# A nanobody against a helical face of spastin

A protein surface built from helices offers a binder little to wrap around. The site considered here, on the microtubule-severing enzyme spastin, combines a strip of hydrophobic side chains with acidic residues toward one end and basic residues toward the other. The chemical problem is to bury the nonpolar strip while giving the neighboring charges a partner or access to water.

Target sequence: MGSMEAERVRVFHKQAFEYISIALRIDEDEKAGQKEQAVEWYKKGIEELEKGIAVIVTGQGEQCERARRLQAKMMTNLVMAKDRLQLLE

Starting nanobody (VHH): QVQLVESGGGLVQAGGSLRLACIASGRIFSLYSMAWFRQAPGKEREFVAAIIGSLGTTYYGESVKGRFTISRDNAKNTVYLQMNRLKPEDTAVYFCAAEPMNLGLEFTSKNFDFWGQGTQVTVSS

A model of the two together, with the target as the first chain:
């Protein structure tokens, strides 16, 4: 049953989206003392990205194909987020 | 936050070319995916092209593939849209948009957080 796995990917993506968006907003501001806050939000987002990428989606159909494409997008986001985190740490 | 300002629109004959530019404010520009959308009178905003953050991967709407090229210059905080072999159907207001990294599910206007004011492109037959 692939539709349950596809939904899990979407949930992890949504959570990562929220966390990374917060991190970027703080990171953009440049204020002293907020760098650690951005780091923590990036870490939360990265965790959710990794969880979503790890879901095994083997079903067929549009929802499963869409979820696999979303996982590929999450891999791109993961690389970018980890690169930024490394520069901030 | 990120502010976007488009330029380069105008009136051009069919078959001609224009180059749009979008200058973004913000110190982490390379972490934003940038896109162009367009909106003709009475229609919804349509995805035109996108370029993904630091990776530079590009995507195009089907109606513009092979004619339009998106590029970015991270040193100048600028994204460009080179539009060649323009058709009357390309007439629209063109908007620059940004989203953090490549977080949105699809290239729909709902997934982009920041928008420019738009620049008019008119292609006469």

Numbering is sequential along each chain and follows no antibody scheme. All structures were computed rather than measured, and every effect on binding is a prediction drawn from the modelled interface.

At the start, the nanobody's CDR1 loop met spastin's acidic D27, E28 and E30. CDR3 ran across the target's F17, I20, L24 and M80 and on toward its K73 and R66, while CDR2 touched the target's T76. In each round the nanobody was mutated and compared with the template, meaning the best design up to that point.

## Round 1: L31I/E99R/L103M/G104L

The binder's L31 lay against spastin's L24 and R84, and E99 grazed the target's K73. L103 contacted the target's F17, I20 and N77, and the backbones of L103 and G104 hydrogen-bonded to its H13 and K73, respectively.

The modelled interaction got weaker, and the variant could not be placed reliably. Leucine may have crowded position 104, or arginine may have repelled K73, but no one mutation could be blamed.

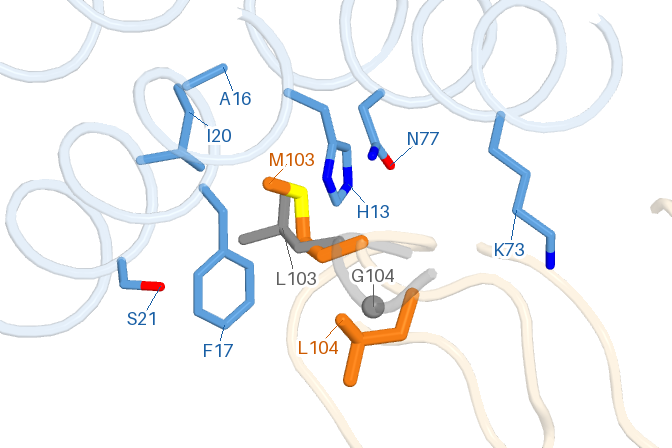
L103M/G104L near spastin's H13, F17, I20, K73 and N77, with old side chains in gray, new ones in orange and target residues in blue. Only one of the repeated predictions is pictured each time, with dashes for its possible hydrogen bonds; the discussion ignores those that don't recur across predictions.

## Round 2: R27N

R27 in CDR1 formed salt bridges with spastin's D27 and E30 and hydrogen bonds with the backbone of D27 and with E28, although it also sat near the target's positive R84.

Asparagine weakened the modelled interaction and left the binding geometry uncertain. A short, neutral amide probably could not replace a guanidinium group that reached two carboxylates.

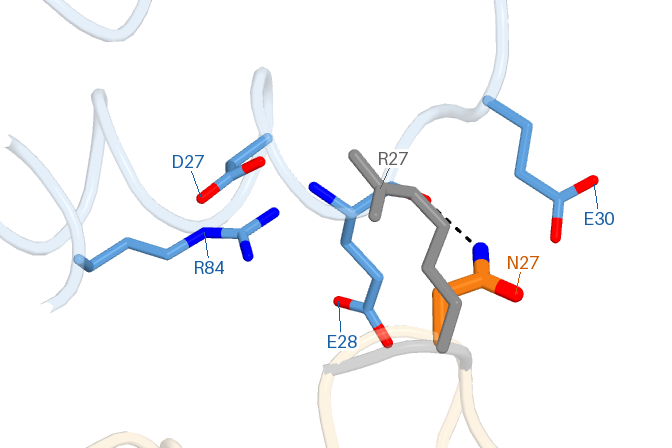
R27N beside the target's D27, E28, E30 and R84.

## Round 3: Y32F/G53A/L55I/L105T

The binder's Y32 had no consistent partner. In CDR2, G53 skimmed spastin's M80 and L55 rested on its T76, while L105 in CDR3 leaned on the target's L70.

The modelled interaction stayed about the same, and the template was kept. F32 still had no partner, and A53, I55 and T105 made only glancing contacts. The binder's S54 settled against spastin's M80, while E106 lost its salt bridge to the target's R66. These peripheral gains and losses may have balanced.

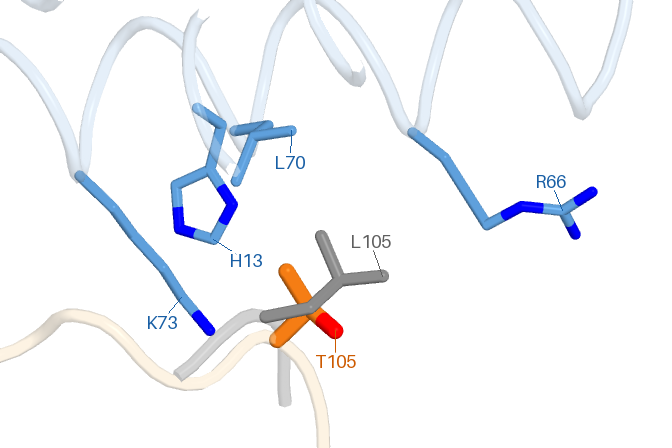
L105T with spastin's H13, R66, L70 and K73.

## Round 4: L31R

The binder's L31 touched both L24 and R84 of spastin. With arginine in its place, the modelled interaction was weaker and no dependable pose emerged. The likely cost was a positive charge set beside R84, where leucine had supplied a compact nonpolar surface.

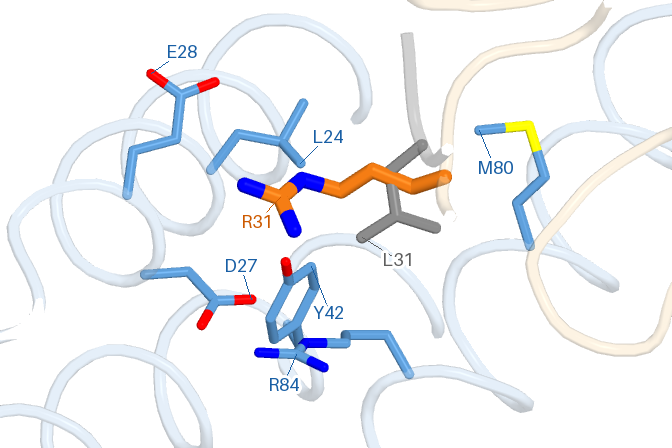
L31R among the target's L24, D27, E28, Y42, M80 and R84.

## Round 5: Y32F/E99Y/P100A/L103N

The binder's Y32 and E99 had little or no contact with spastin, whereas P100 sat on the target's L24 and L103 on its F17, I20 and N77.

This combination gave a weaker modelled interaction, with no settled orientation. Losing proline could have loosened CDR3, and asparagine would have brought a polar group onto the hydrophobic strip, though neither effect was isolated.

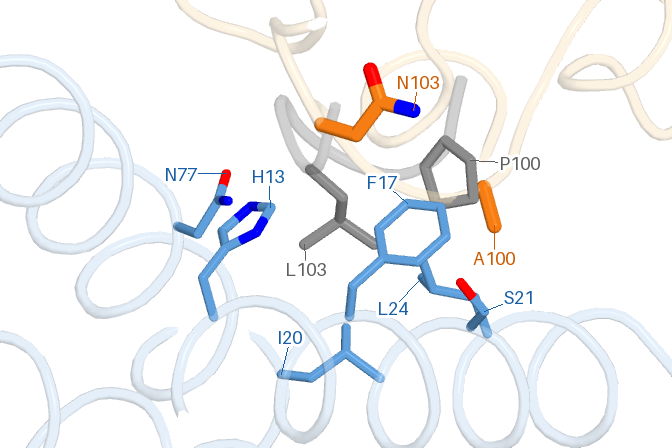
P100A/L103N near spastin's H13, F17, I20, L24 and N77.

## Round 6: Y32T/L103E

Y32 lay off the binder's contact surface, while L103 covered spastin's F17 and I20. The modelled interaction weakened, and the complex was poorly defined. Burying a carboxylate against nonpolar side chains is usually costly, but removing the ring at position 32 may also have mattered.

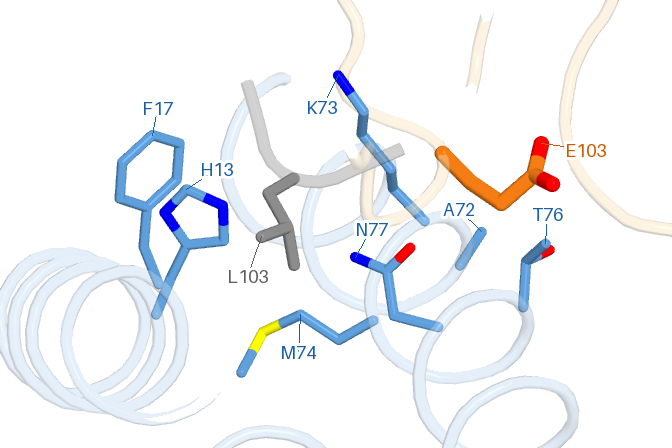
L103E, overlaid on the template's pose, with the target's H13, F17, K73, T76 and N77.

## Round 7: I28Y

The binder's I28 nestled against spastin's D27 and E28, and its backbone hydrogen-bonded to E28. Tyrosine made the modelled interaction weaker, leaving no trustworthy arrangement to inspect. A large ring may have been hard to accommodate without shifting CDR1 away from the acidic patch.

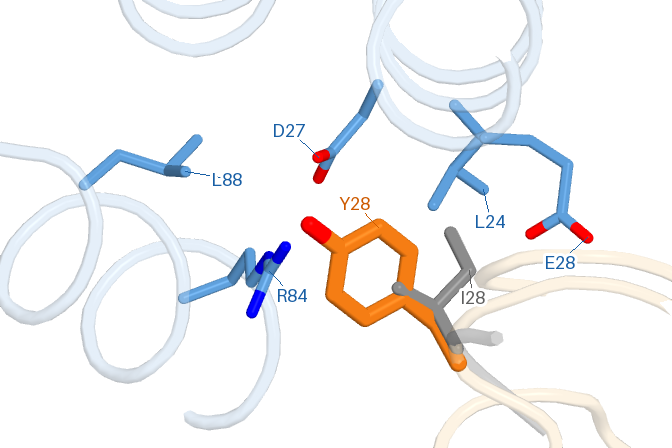
I28Y, superposed on the template's pose, beside spastin's L24, D27, E28 and R84.

## Round 8: S54A/E106S

S54 in CDR2 only brushed the target's M80, and E106 in CDR3 paired with its R66. A weaker modelled interaction followed, without a reliable placement. Serine could not supply that salt bridge, but the bridge had vanished in round 3 with no net penalty, so its loss was an incomplete explanation.

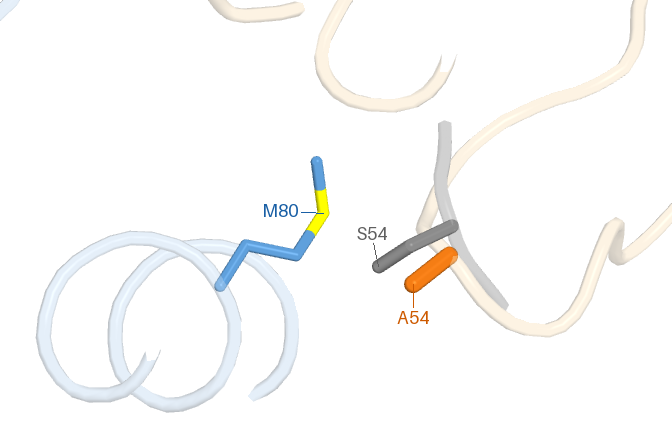
S54A, laid onto the template's pose, next to the target's M80.

## Round 9: L31R/G104R

The binder's L31 contacted spastin's L24 and R84, and the backbone of G104 bonded to its K73. The pair of arginines weakened the modelled interaction, and the pose became doubtful. Each would have put positive charge near a basic target residue. Since L31R had been unfavorable alone, the effect of G104R remained unknown.

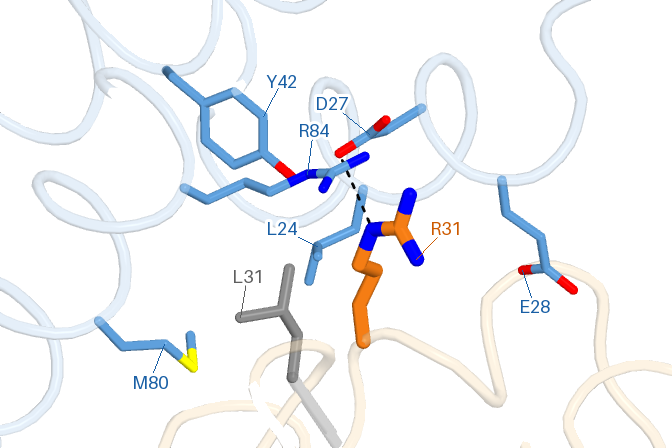
L31R with spastin's L24, D27, E28, Y42, M80 and R84.

## Round 10: L105G

L105 in CDR3 rested against the target's L70. Without that side chain the modelled interaction was weaker, and the nanobody found no clear position. Threonine had been tolerated here in round 3, so leucine itself seemed dispensable. Glycine, following G104, may have made the loop too flexible.

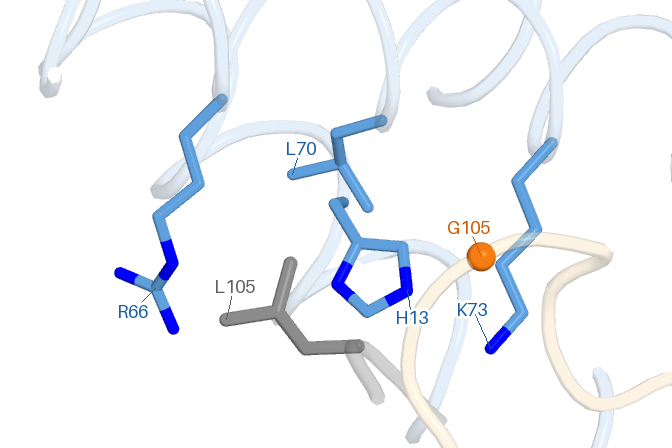
L105G, overlaid on the template's pose, near the target's H13, R66, L70 and K73.

## Round 11: M101I

The binder's M101 reached among spastin's I20, L24, M80 and A81. Isoleucine produced a weaker modelled interaction and an uncertain complex. Both residues are hydrophobic, so shape was the probable cause: methionine's slender chain can bend between helices where a shorter, branched one may not fit.

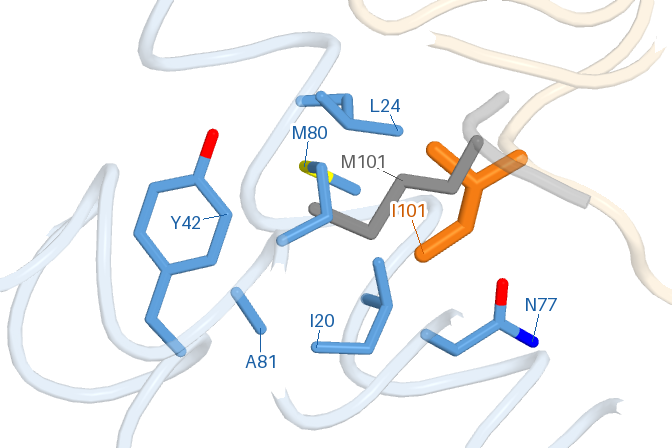
M101I amid spastin's I20, L24, Y42, N77, M80 and A81.

## Round 12: R27K/E106Q

These two binder residues supplied the template's salt bridges, R27 to spastin's D27 and E30, and E106 to its R66. The modelled interaction grew weaker, with no convincing pose. Lysine retains the charge but lacks arginine's broad array of hydrogen-bond donors, and glutamine retains the shape but not the charge. Either could have contributed.

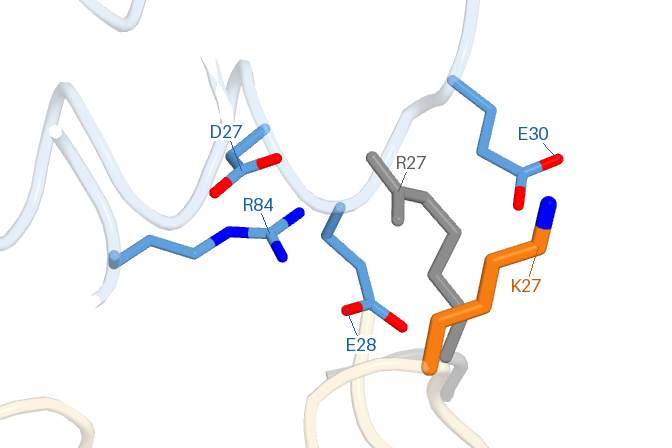
R27K, superposed on the template's pose, with the target's D27, E28, E30 and R84.

## Round 13: G104A/D113Q

G104 hydrogen-bonded through its backbone to spastin's K73, and the binder's D113 had no regular contact with the target.

The modelled interaction got stronger, and this variant became the template. A104 preserved the backbone bond, while Q113 lightly touched spastin's F17 and S21. Alanine may have steadied the loop without the bulk of leucine or arginine, and glutamine removed a charge near the hydrophobic strip. The credit could not be divided.

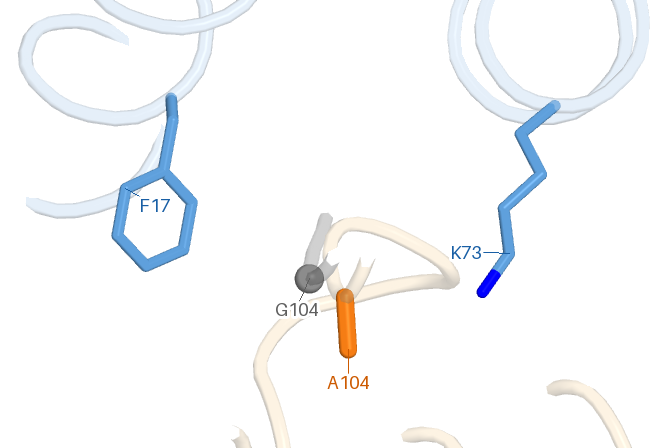
G104A alongside spastin's F17 and K73.

## Round 14: R27H/N102S/L105N/F107Y

In the template, R27 still bridged spastin's D27 and E30. The binder's N102 hydrogen-bonded to the target's K73, T76 and N77, while L105 and F107 made marginal contacts around K73.

Together these mutations weakened the modelled interaction and left its geometry unresolved. Histidine, short and mostly neutral, probably served the acidic patch poorly, as asparagine had, although the CDR3 mutations may have shared the blame.

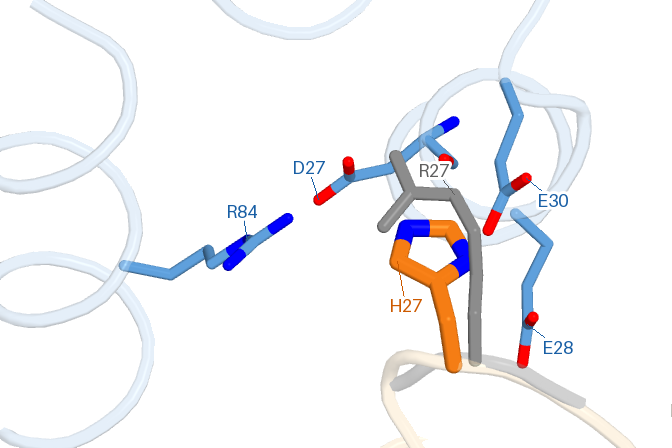
R27H near the target's D27, E28, E30 and R84.

## Round 15: I28D/M101I/N102D/L103G

The binder's I28 adjoined spastin's D27 and E28. M101 lay among the target's I20, L24, M80 and A81, N102 bonded to its K73, T76 and N77, and L103 touched its F17 and N77.

The modelled interaction became far weaker, and no credible pose remained. The set included the already unfavorable M101I, deleted a neighboring hydrophobic side chain and placed an acid beside the target's acids. Those probable costs obscured any effect of N102D.

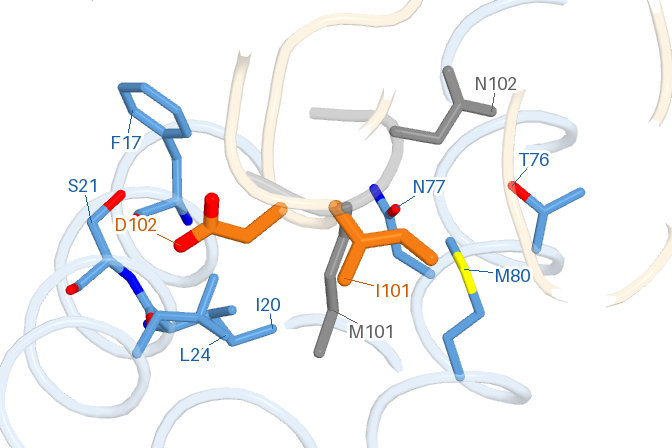
M101I/N102D, laid onto the template's pose, with spastin's F17, I20, L24, T76, N77 and M80.

## Round 16: L103F

The binder's L103 touched spastin's F17 and N77, with its backbone bonded to H13. Phenylalanine made the modelled interaction far stronger, and the variant took over as the template.

F103 kept the backbone bond and contacted the target's H13, A16, F17, I20, L49 and N77. The binder's P100 and Q113 also closed onto F17, and L105 onto spastin's R66. The broad, rigid ring apparently filled a hollow that leucine had only partly occupied. This also fitted the earlier variants here, since methionine, asparagine, glutamate and glycine offer no comparable nonpolar face.

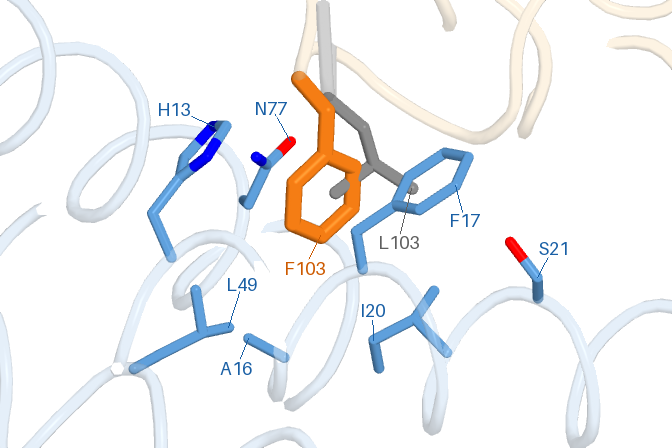
L103F among the target's H13, A16, F17, I20, L49 and N77.

## Round 17: Y32N

Y32 in CDR1 now made faint contact with spastin's L24. On its replacement by asparagine, the modelled interaction weakened. N32 had no steady partner, and the binder's F103 lost contact with the target's L49. The ring may have supported the binding loops indirectly, which would agree with phenylalanine being tolerated in round 3 and threonine appearing in an unfavorable pair.

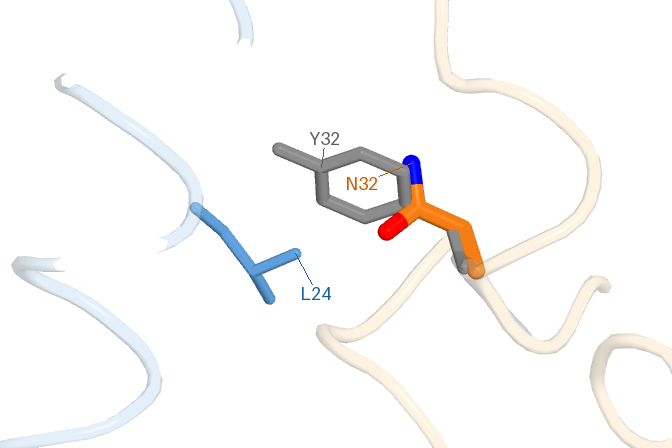
Y32N next to spastin's L24.

## Round 18: I28L/E99V/N102D/L105E

The binder's I28 touched spastin's L24, D27 and E28, while E99 had no lasting contact. N102 hydrogen-bonded to the target's K73, T76 and N77, and L105 lay along its R66, R69, L70 and K73.

The modelled interaction strengthened, and all four mutations entered the template. D102 formed a salt bridge with K73 and kept the backbone bond to N77. L28 contacted D27 and E28, with a backbone bond to the latter, V99 grazed the target's F17, and E105 retained contact with L70. The binder's M101 and Q113 lost contact with spastin's L24 and F17, respectively. Negative charge facing the basic end of the site was a plausible benefit, though no mutation was tested alone.

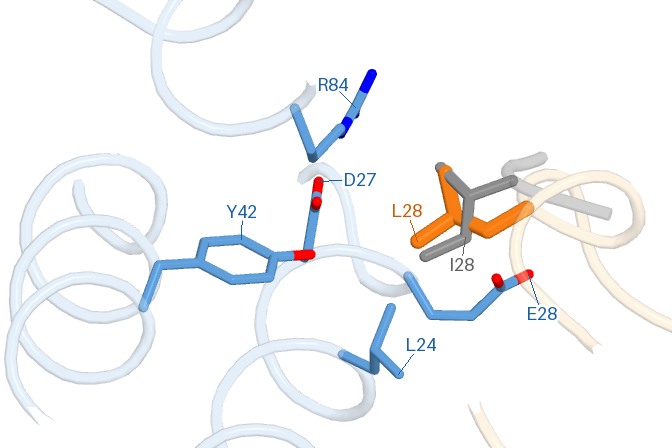
I28L with the target's L24, D27, E28, Y42 and R84.

## Round 19: L28F

The binder's L28 rested on spastin's D27 and E28, with a backbone bond to E28. The modelled interaction was weaker with phenylalanine. F28 additionally reached the target's R84, but its backbone bond disappeared, and the binder's R27 lost both its salt bridge to D27 and its hydrogen bond to the backbone of E28. As suspected for tyrosine, the ring seemed to disturb the neighboring polar contacts.

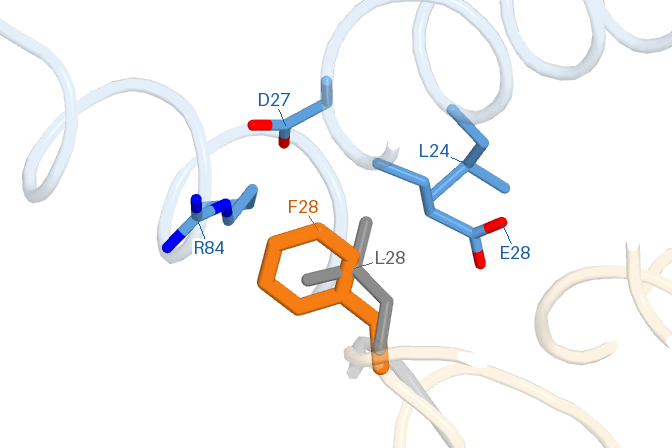
L28F beside spastin's L24, D27, E28 and R84.

## What spastin asks of a binder

The best design was the template from round 18, carrying I28L/E99V/N102D/L103F/G104A/L105E/D113Q. Its interface was predicted with confidence, and its modelled interaction was far stronger than that of the starting nanobody.

Final sequence: QVQLVESGGGLVQAGGSLRLACIASGRLFSLYSMAWFRQAPGKEREFVAAIIGSLGTTYYGESVKGRFTISRDNAKNTVYLQMNRLKPEDTAVYFCAAVPMDFAEEFTSKNFQFWGQGTQVTVSS

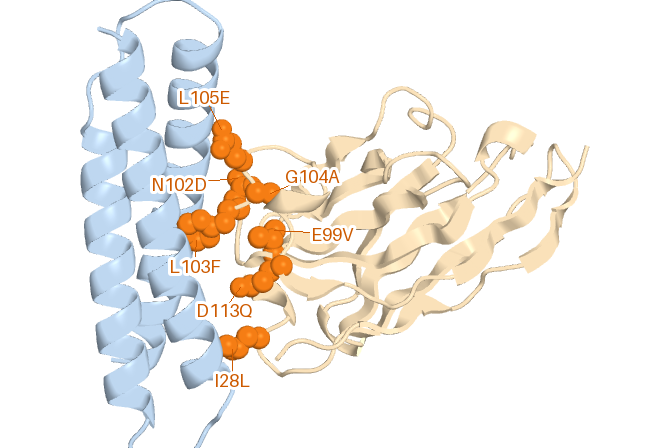
The final complex, with spastin in pale blue, the nanobody in pale orange and side chains that differ from the start as orange spheres.

On the hydrophobic strip, the predictions favored phenylalanine at binder position 103, the clearest single gain, and flexible methionine at 101, with P100 and L31 covering the target's L24. At the acidic end, they favored arginine at 27 to engage spastin's D27 and E30, an aliphatic residue at 28 and an aromatic ring at 32.

At the basic end, the favored binder had D102 paired with spastin's K73, a small alanine at 104, and glutamates at 105 and 106, the latter paired with the target's R66. These preferences were less certain because they came from combined mutations.

The predictions argued against rings at binder position 28, arginine at 31, isoleucine at 101 and glycine at 105, and more tentatively against small or polar residues at 103. Overall, they favored a closely fitted nonpolar center with complementary charge at each end.